# Nanobody substitutions at a predicted interface with pyridoxamine 5'-phosphate oxidase

The starting design is a 112-residue nanobody (VHH) that has no reliably placed binding pose on its target, pyridoxamine 5'-phosphate oxidase from Actinomycetes. All structures and changes in binding described here are computed rather than measured.

Target sequence: MSATTSVELTKAERELLARPLHAILTVAPLPGRRPTPRPVWFEHQPDGSVEIITFARAGRVRRIREDPWAAVLVAAPPGEPEHWVSLEGPASIETDGVADVWRRIAGRYWDLGDPEKRATVEGFLEAEDPVRIVVRPAKVARGG

Starting nanobody: EVQLVESGGGLVQAGGSLRLSCVASGITVSTQDMAWYRQPPGNERDWVATIFDLPPSYADSVKGRFTVSRDNAKNTLYLQMNSLEPEDTATYYCWDYDEEIWGQGTLVTVSS

Computed backbone of the complex, before any changes:
Amino acid sequence: MSATTSVELTKAERELLARPLHAILTVAPLPGRRPTPRPVWFEHQPDGSVEIITFARAGRVRRIREDPWAAVLVAAPPGEPEHWVSLEGPASIETDGVADVWRRIAGRYWDLGDPEKRATVEGFLEAEDPVRIVVRPAKVARGG
Amino acid sequence: EVQLVESGGGLVQAGGSLRLSCVASGITVSTQDMAWYRQPPGNERDWVATIFDLPPSYADSVKGRFTVSRDNAKNTLYLQMNSLEPEDTATYYCWDYDEEIWGQGTLVTVSS
């Protein structure tokens, strides 16, 4: 499918998003500043939303509250055929269900049977009040 | 005015430990994407560790030995260095990716 404003994804795109790749997150920059893309852990949901967990005090949380928009890019790694998906849309900060979402996301990237990794994951929940970033895609760009 | 000041360097025997500090003013470390770099004598600055939303990441040469952390109450970035080797000898710098500034550095010398 060529460039479309639809939130519909192909099977191949859903498979790419199901892999534990890093997503590149961009939020609206501060006034007078340039955008600063950052890699994040994420989970793409059956309803099409994208979940990211962060500290409540992160600068990106303040930015989303002030300008509730985000973009998420996922690309196949080097050595594979080129394939990428960029999802953009409204973003919100949610405070319910954080622990369950965090554990699920972390388990995508780390083996939580490892005690040190599990302790780090659980310690994050006890740190500064983590929150969910929920991106609800309104536009899709794709290539490959 | 934003400033970063490193401290905690010194002479240490191989196998020893040091904790470096980077005290910030003019910014809040918890809102910044921060890193440690090092410059061995006669060489360019090499990346050591980065801390932001993902778990901290480390150069292969220091994984398992070095730990980066923050203390928000003291507005300080730390680098805990364990199992030091002579190859770790360098001037260590903290870096703020968002403000694009360096500290002045703190020298670590590891002797055998």

Numbering is sequential along each chain and follows no antibody scheme. All substitutions are in the binder. Each variant is built from and compared with the template, the best design up to that point, which is initially the starting nanobody.

## The three CDR loops

For the D33W, D53M, P55V and D98Y variant, we would expect binding to be weaker than the template's. It replaces an aspartate in each CDR with a larger, uncharged residue and removes a CDR2 proline. Neither design has a dependable pose, so contacts cannot explain the difference.

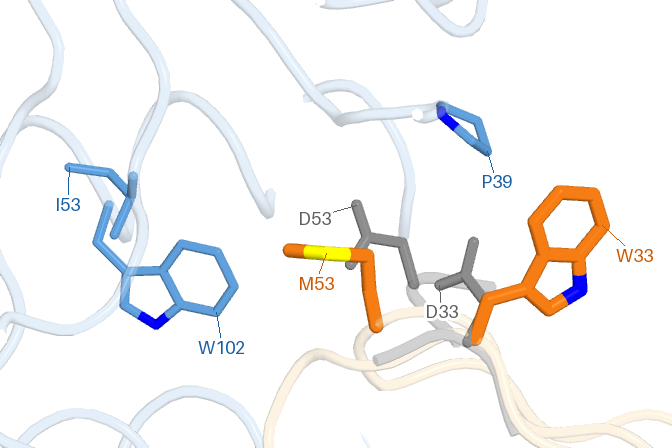
D53M and D33W near target P39, I53 and W102, with the old binder laid onto the new pose; old side chains are gray, new ones orange and target residues blue. Dashes in these pictures mark polar contacts in a single prediction; the text goes by what most predictions agree on, which may be fewer bonds.

With Q32N, predicted binding is a large improvement on the template. Shortening this CDR1 side chain by one methylene preserves its amide, and the nanobody now takes a defined pose. Binder N32 only grazes target G59, too little to account for the gain. Q32N is carried forward.

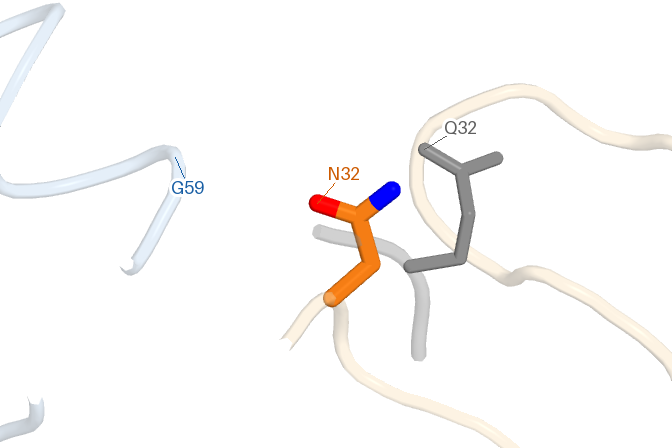
Q32N with target G59.

## CDR2 and its neighboring loops

The combination of F52Y, D53W, L54I and E99N is predicted to be strongly destabilizing for binding. In the template's CDR2, F52 rests against target R38, and L54 against target H22, P39, V40 and W41. Binder D53 packs with and hydrogen-bonds to target T54 and forms a salt bridge with target R60, while E99 in CDR3 pairs with target R33. The variant has no reliable pose. Removing both carboxylates from their arginine partners is a plausible cause, but no substitution is isolated.

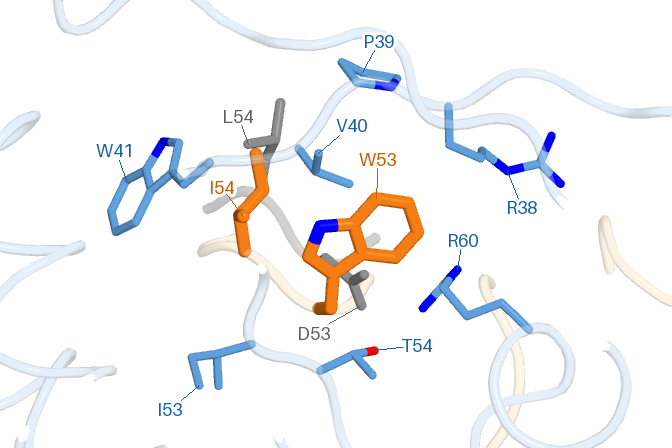
D53W and L54I with target R38, P39, V40, W41, I53, T54 and R60.

For the S30A, D53G, L54G and Y97F variant, expected binding is much weaker than the template's, and the pose becomes uncertain. Binder S30 and Y97 make only glancing contacts in the template, with target R57 and R38 respectively. The two glycines seem the likelier liability, since they remove the charge at 53 and the packing at 54 and may also loosen CDR2.

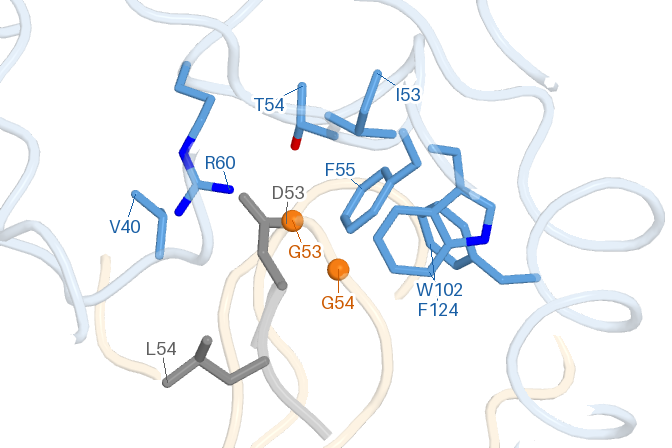
D53G and L54G with target V40, I53, T54, F55, R60, W102 and F124.

L54W alone gives a large predicted regression from the template. The leucine lies against the target's H22 and P39–W41 patch, whereas the tryptophan variant cannot be placed with confidence. Both side chains are hydrophobic, which suggests that the indole is too large or poorly shaped for this site.

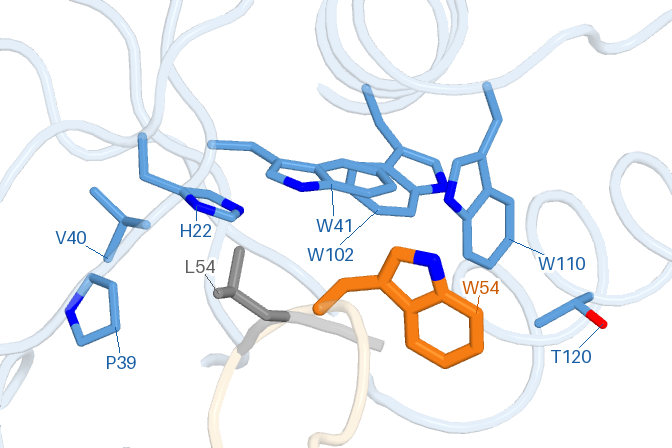
L54W with target H22, P39, V40, W41, W102, W110 and T120.

Together, F52I, L54I, P55I and Y97L are predicted to be strongly stabilizing for binding. Position 54 moves from the H22 and P39–W41 patch to target W102, W110, T120 and F124, a largely aromatic surface well suited to an aliphatic side chain. Binder I52 keeps the phenylalanine's contact with target R38 and adds P39. Binder I55 touches target W41, where the proline touched both W41 and W110.

In CDR3, L97 turns the tyrosine's marginal contact with target R38 into packing and a backbone hydrogen bond. Elsewhere, binder T31 gains a hydrogen bond to the backbone of target R57, and framework residue N72 meets target E128. The gain belongs to the set, particularly as L54I also appears in an earlier, unfavorable combination. All four substitutions enter the template.

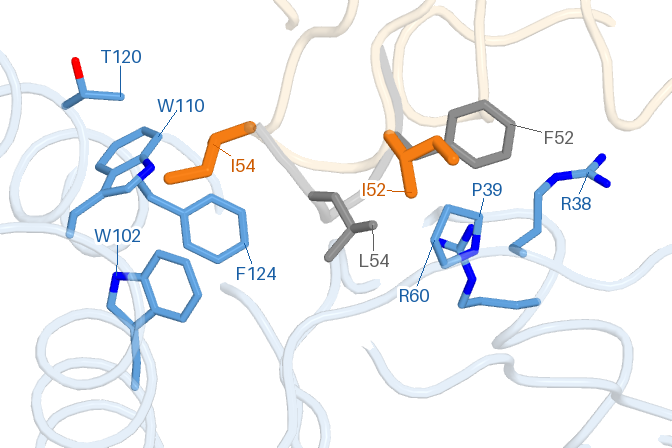
L54I and F52I with target R38, P39, R60, W102, W110, T120 and F124, the old binder laid onto the new pose.

For the I54D variant, we would expect far weaker binding than the template's. The isoleucine's packing against target W102, W110, T120 and F124 gives way to an unsettled pose. A carboxylate among these rings would probably shed water without finding a compensating charge, and it offers less nonpolar surface.

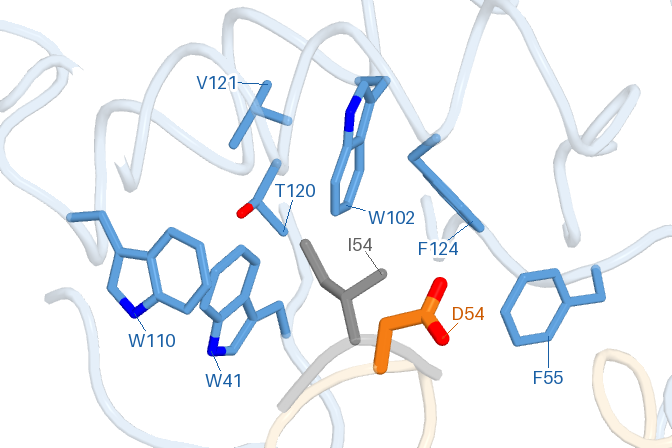
I54D laid onto the earlier design's pose, with target W41, F55, W102, W110, T120, V121 and F124.

With P56L and S57G, modelled binding is an improvement on the template. Neither CDR2 position contacts the target consistently, before or after. Nearby, however, binder D53 gains packing with target F124, and binder I54 extends to target W41 and V121, although binder N72 loses a hydrogen bond to target E128. Removing a proline and adding a glycine may give the backbone freedom to seat the loop more closely. Both substitutions are carried forward.

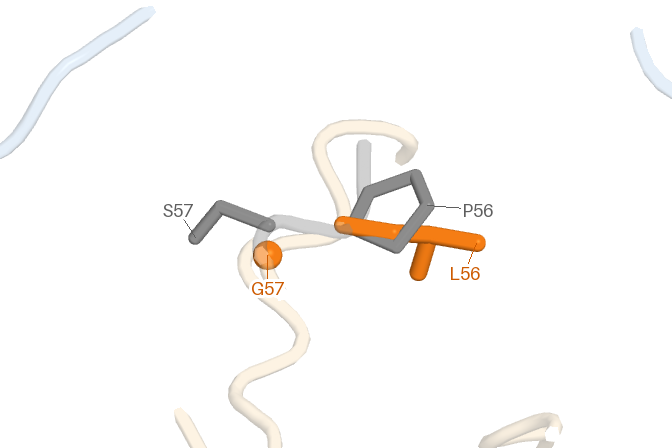
P56L and S57G, with no target residue close enough to be drawn.

## The target strand around R38 and the helix at R60

The I52D and L97D pair is predicted to be strongly destabilizing for binding. In the template, binder I52 packs against target P39, and L97 lies along target R38 with a backbone hydrogen bond to it. With the aspartates, no dependable pose remains. Although an arginine is close, these positions appear to serve for packing, and extra acids may repel binder D33 and D98, which already pair with it.

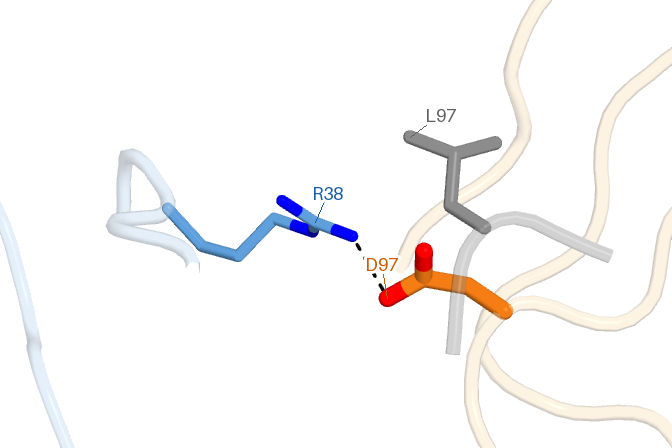
L97D with target R38.

For the D33N, I52Y, L97I and D98I variant, expected binding falls far below the template's, again without a reliable pose. Binder D33 ordinarily forms salt bridges with target R38 and R60, and D98 with R38. Neutralizing both may be the main cost, but the simultaneous changes in shape against target P39 and R38 could also contribute.

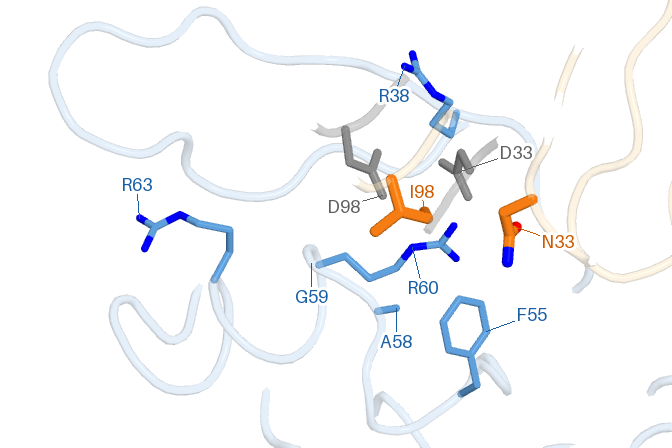
D98I and D33N with target R38, F55, A58, G59, R60 and R63.

D53V is a large regression from the template in predicted binding. The valine keeps contact with target F124 and reaches target F55, but loses the aspartate's hydrogen bond and packing with target T54 and its salt bridge with R60. Binder I54 also loses target V121 and F124, and binder V29 loses target R57, while the hydrogen bond from binder N72 to target E128 returns. The aspartate thus appears to help position its neighbors, a role that the valine's packing does not replace.

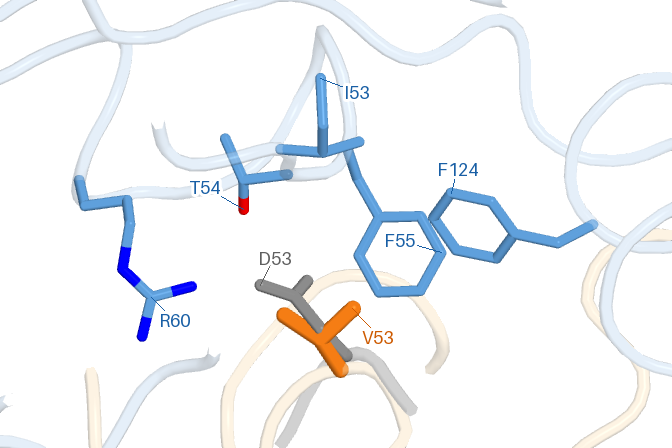
D53V with target I53, T54, F55, R60 and F124.

Combining T31S, D33E, I55Y and L97R is computed to be strongly destabilizing for binding and leaves the pose uncertain. In the template, binder T31 packs with target F55 and R57 and hydrogen-bonds to the R57 backbone, while I55 now occupies the target's H22 and P39–W41 patch. Serine removes a methyl group, glutamate lengthens a salt-bridging residue, tyrosine may crowd the patch, and arginine puts a like charge beside target R38. Their effects cannot be separated.

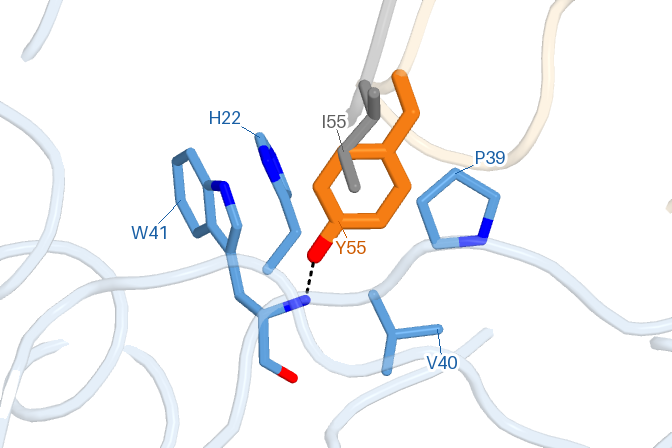
I55Y with target H22, P39, V40 and W41.

For the L97Y variant, we would expect binding to be weaker than the template's. Restoring the original tyrosine reduces the packing and backbone hydrogen bond at target R38 to a faint contact, and binder V29 loses target R57. This single reversion supports a contribution from leucine itself, perhaps because its shape lets the CDR3 backbone approach the target strand.

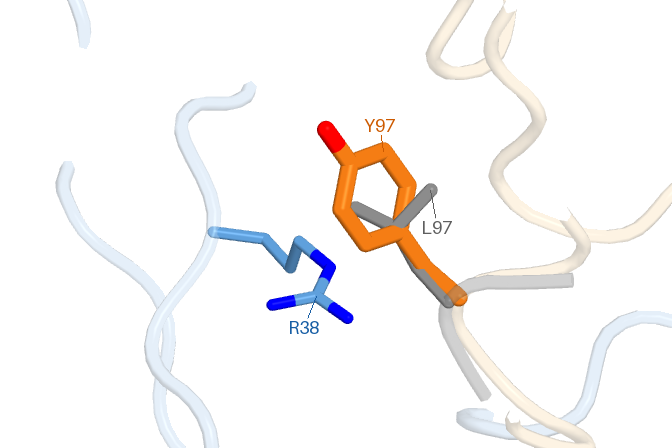
L97Y with target R38.

## CDR1 and the CDR2 tip

With V29I, D33E, I54L and I55F, predicted binding is a large regression from the template. Binder V29 rests on target R57, and D33 bridges target R38 and R60. Binder I54 fills the surface running from target W41 to F124, with I55 on the adjacent patch. Every substitution preserves charge or hydrophobic character, yet the variant has no settled pose. This suggests that length and branching matter at one or more of these positions.

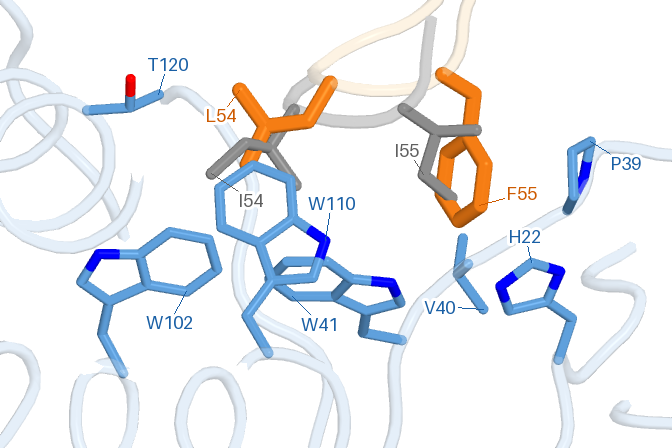
I54L and I55F with target H22, P39, V40, W41, W102, W110 and T120.

The N32D, D33Y, L97R and D98N variant is predicted to be strongly destabilized in binding and cannot be placed reliably. In this template, binder N32 hydrogen-bonds to the backbone of target G59, and aspartate lacks its side-chain donor. The variant also removes both acids that pair with target R38 and replaces the leucine beside them with a positive charge. The new acid at 32 does not appear to compensate.

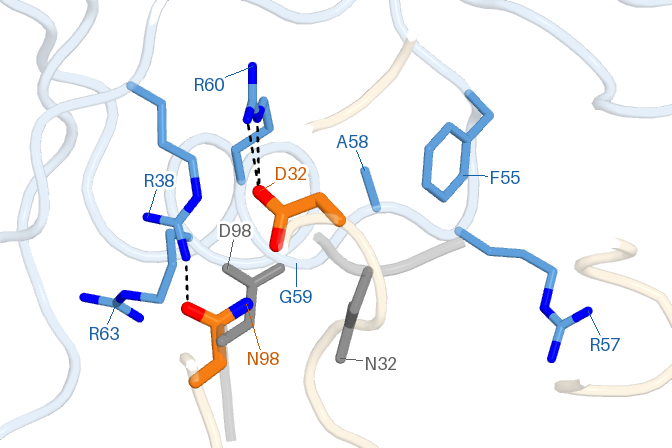
D98N and N32D with target R38, F55, R57, A58, G59, R60 and R63.

For the I52L and D53N variant, expected binding is much weaker than the template's. Binder L52 retains the contact with target P39. Binder N53 still touches target F124 and hydrogen-bonds to the backbone of target I53, but loses target T54 and the R60 salt bridge. As with D53V, binder I54 loses target V121 and F124, and binder V29 loses target R57. The shared pattern points to the missing carboxylate, though I52L is not tested alone.

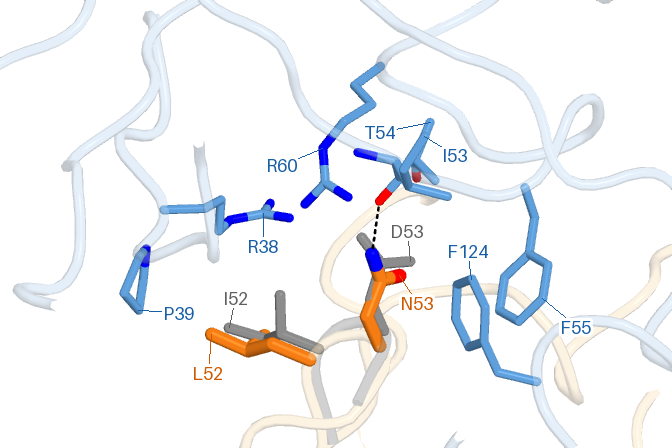
D53N and I52L with target R38, P39, I53, T54, F55, R60 and F124.

With D33E and D98N, modelled binding shows a large regression from the template. Binder E33 preserves the packing with target R38 and the salt bridges with R38 and R60, whereas N98 exchanges its R38 salt bridge for a backbone hydrogen bond to target R33.

CDR1 also rearranges: binder V29 loses target R57, T31 loses target F55, and N32 trades its hydrogen bond to target G59 for packing with target F55 and A58. Binder N72 regains its hydrogen bond to target E128. The lost charge, a displacement caused by the longer glutamate, or both could explain the outcome.

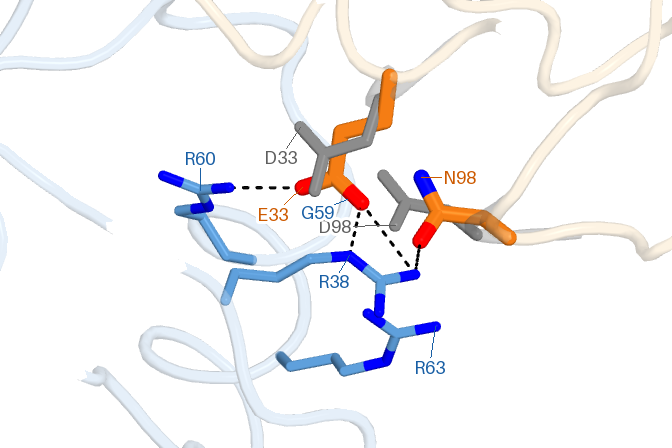
D98N and D33E with target R38, G59, R60 and R63.

## The assembled interface

The best design carries Q32N, F52I, L54I, P55I, P56L, S57G and Y97L. Its interface is modelled with confidence, and its predicted binding is far stronger than that of the starting nanobody.

Final nanobody: EVQLVESGGGLVQAGGSLRLSCVASGITVSTNDMAWYRQPPGNERDWVATIIDIILGYADSVKGRFTVSRDNAKNTLYLQMNSLEPEDTATYYCWDLDEEIWGQGTLVTVSS

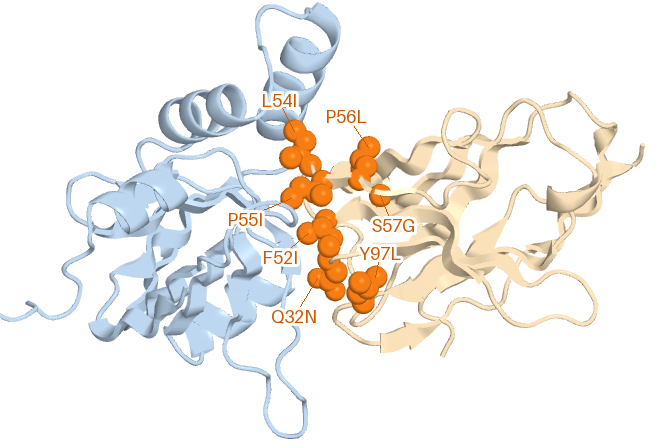
The whole final complex, with the target pale blue, the binder pale orange and side chains that differ from the start shown as orange spheres.

The predictions favor a binder that pairs aspartates with the target's arginines and presents medium-sized aliphatic residues to the neighboring nonpolar surface. Binder D53 serves target T54 and R60, D33 bridges target R38 and R60, and D98 pairs with R38. The evidence is most direct for D53, since the other two are changed only in combinations.

Binder I54 carries the packing against target W41, W102, W110, T120, V121 and F124. Beside it, I55 covers target H22 and P39–W41, and I52 rests on P39, while L97 is preferred to tyrosine along target R38. In CDR1, V29, T31 and the short amide of N32 engage the target's F55–G59 segment. The leucine and glycine at binder positions 56 and 57 are favored as a pair, apparently through their effect on the loop.

The predictions argue against removing the carboxylate at binder position 53 or placing an aspartate or tryptophan at 54. Less directly, they discourage neutralizing 33 or 98, putting charges at 52 or 97, and using aromatic rings at 55.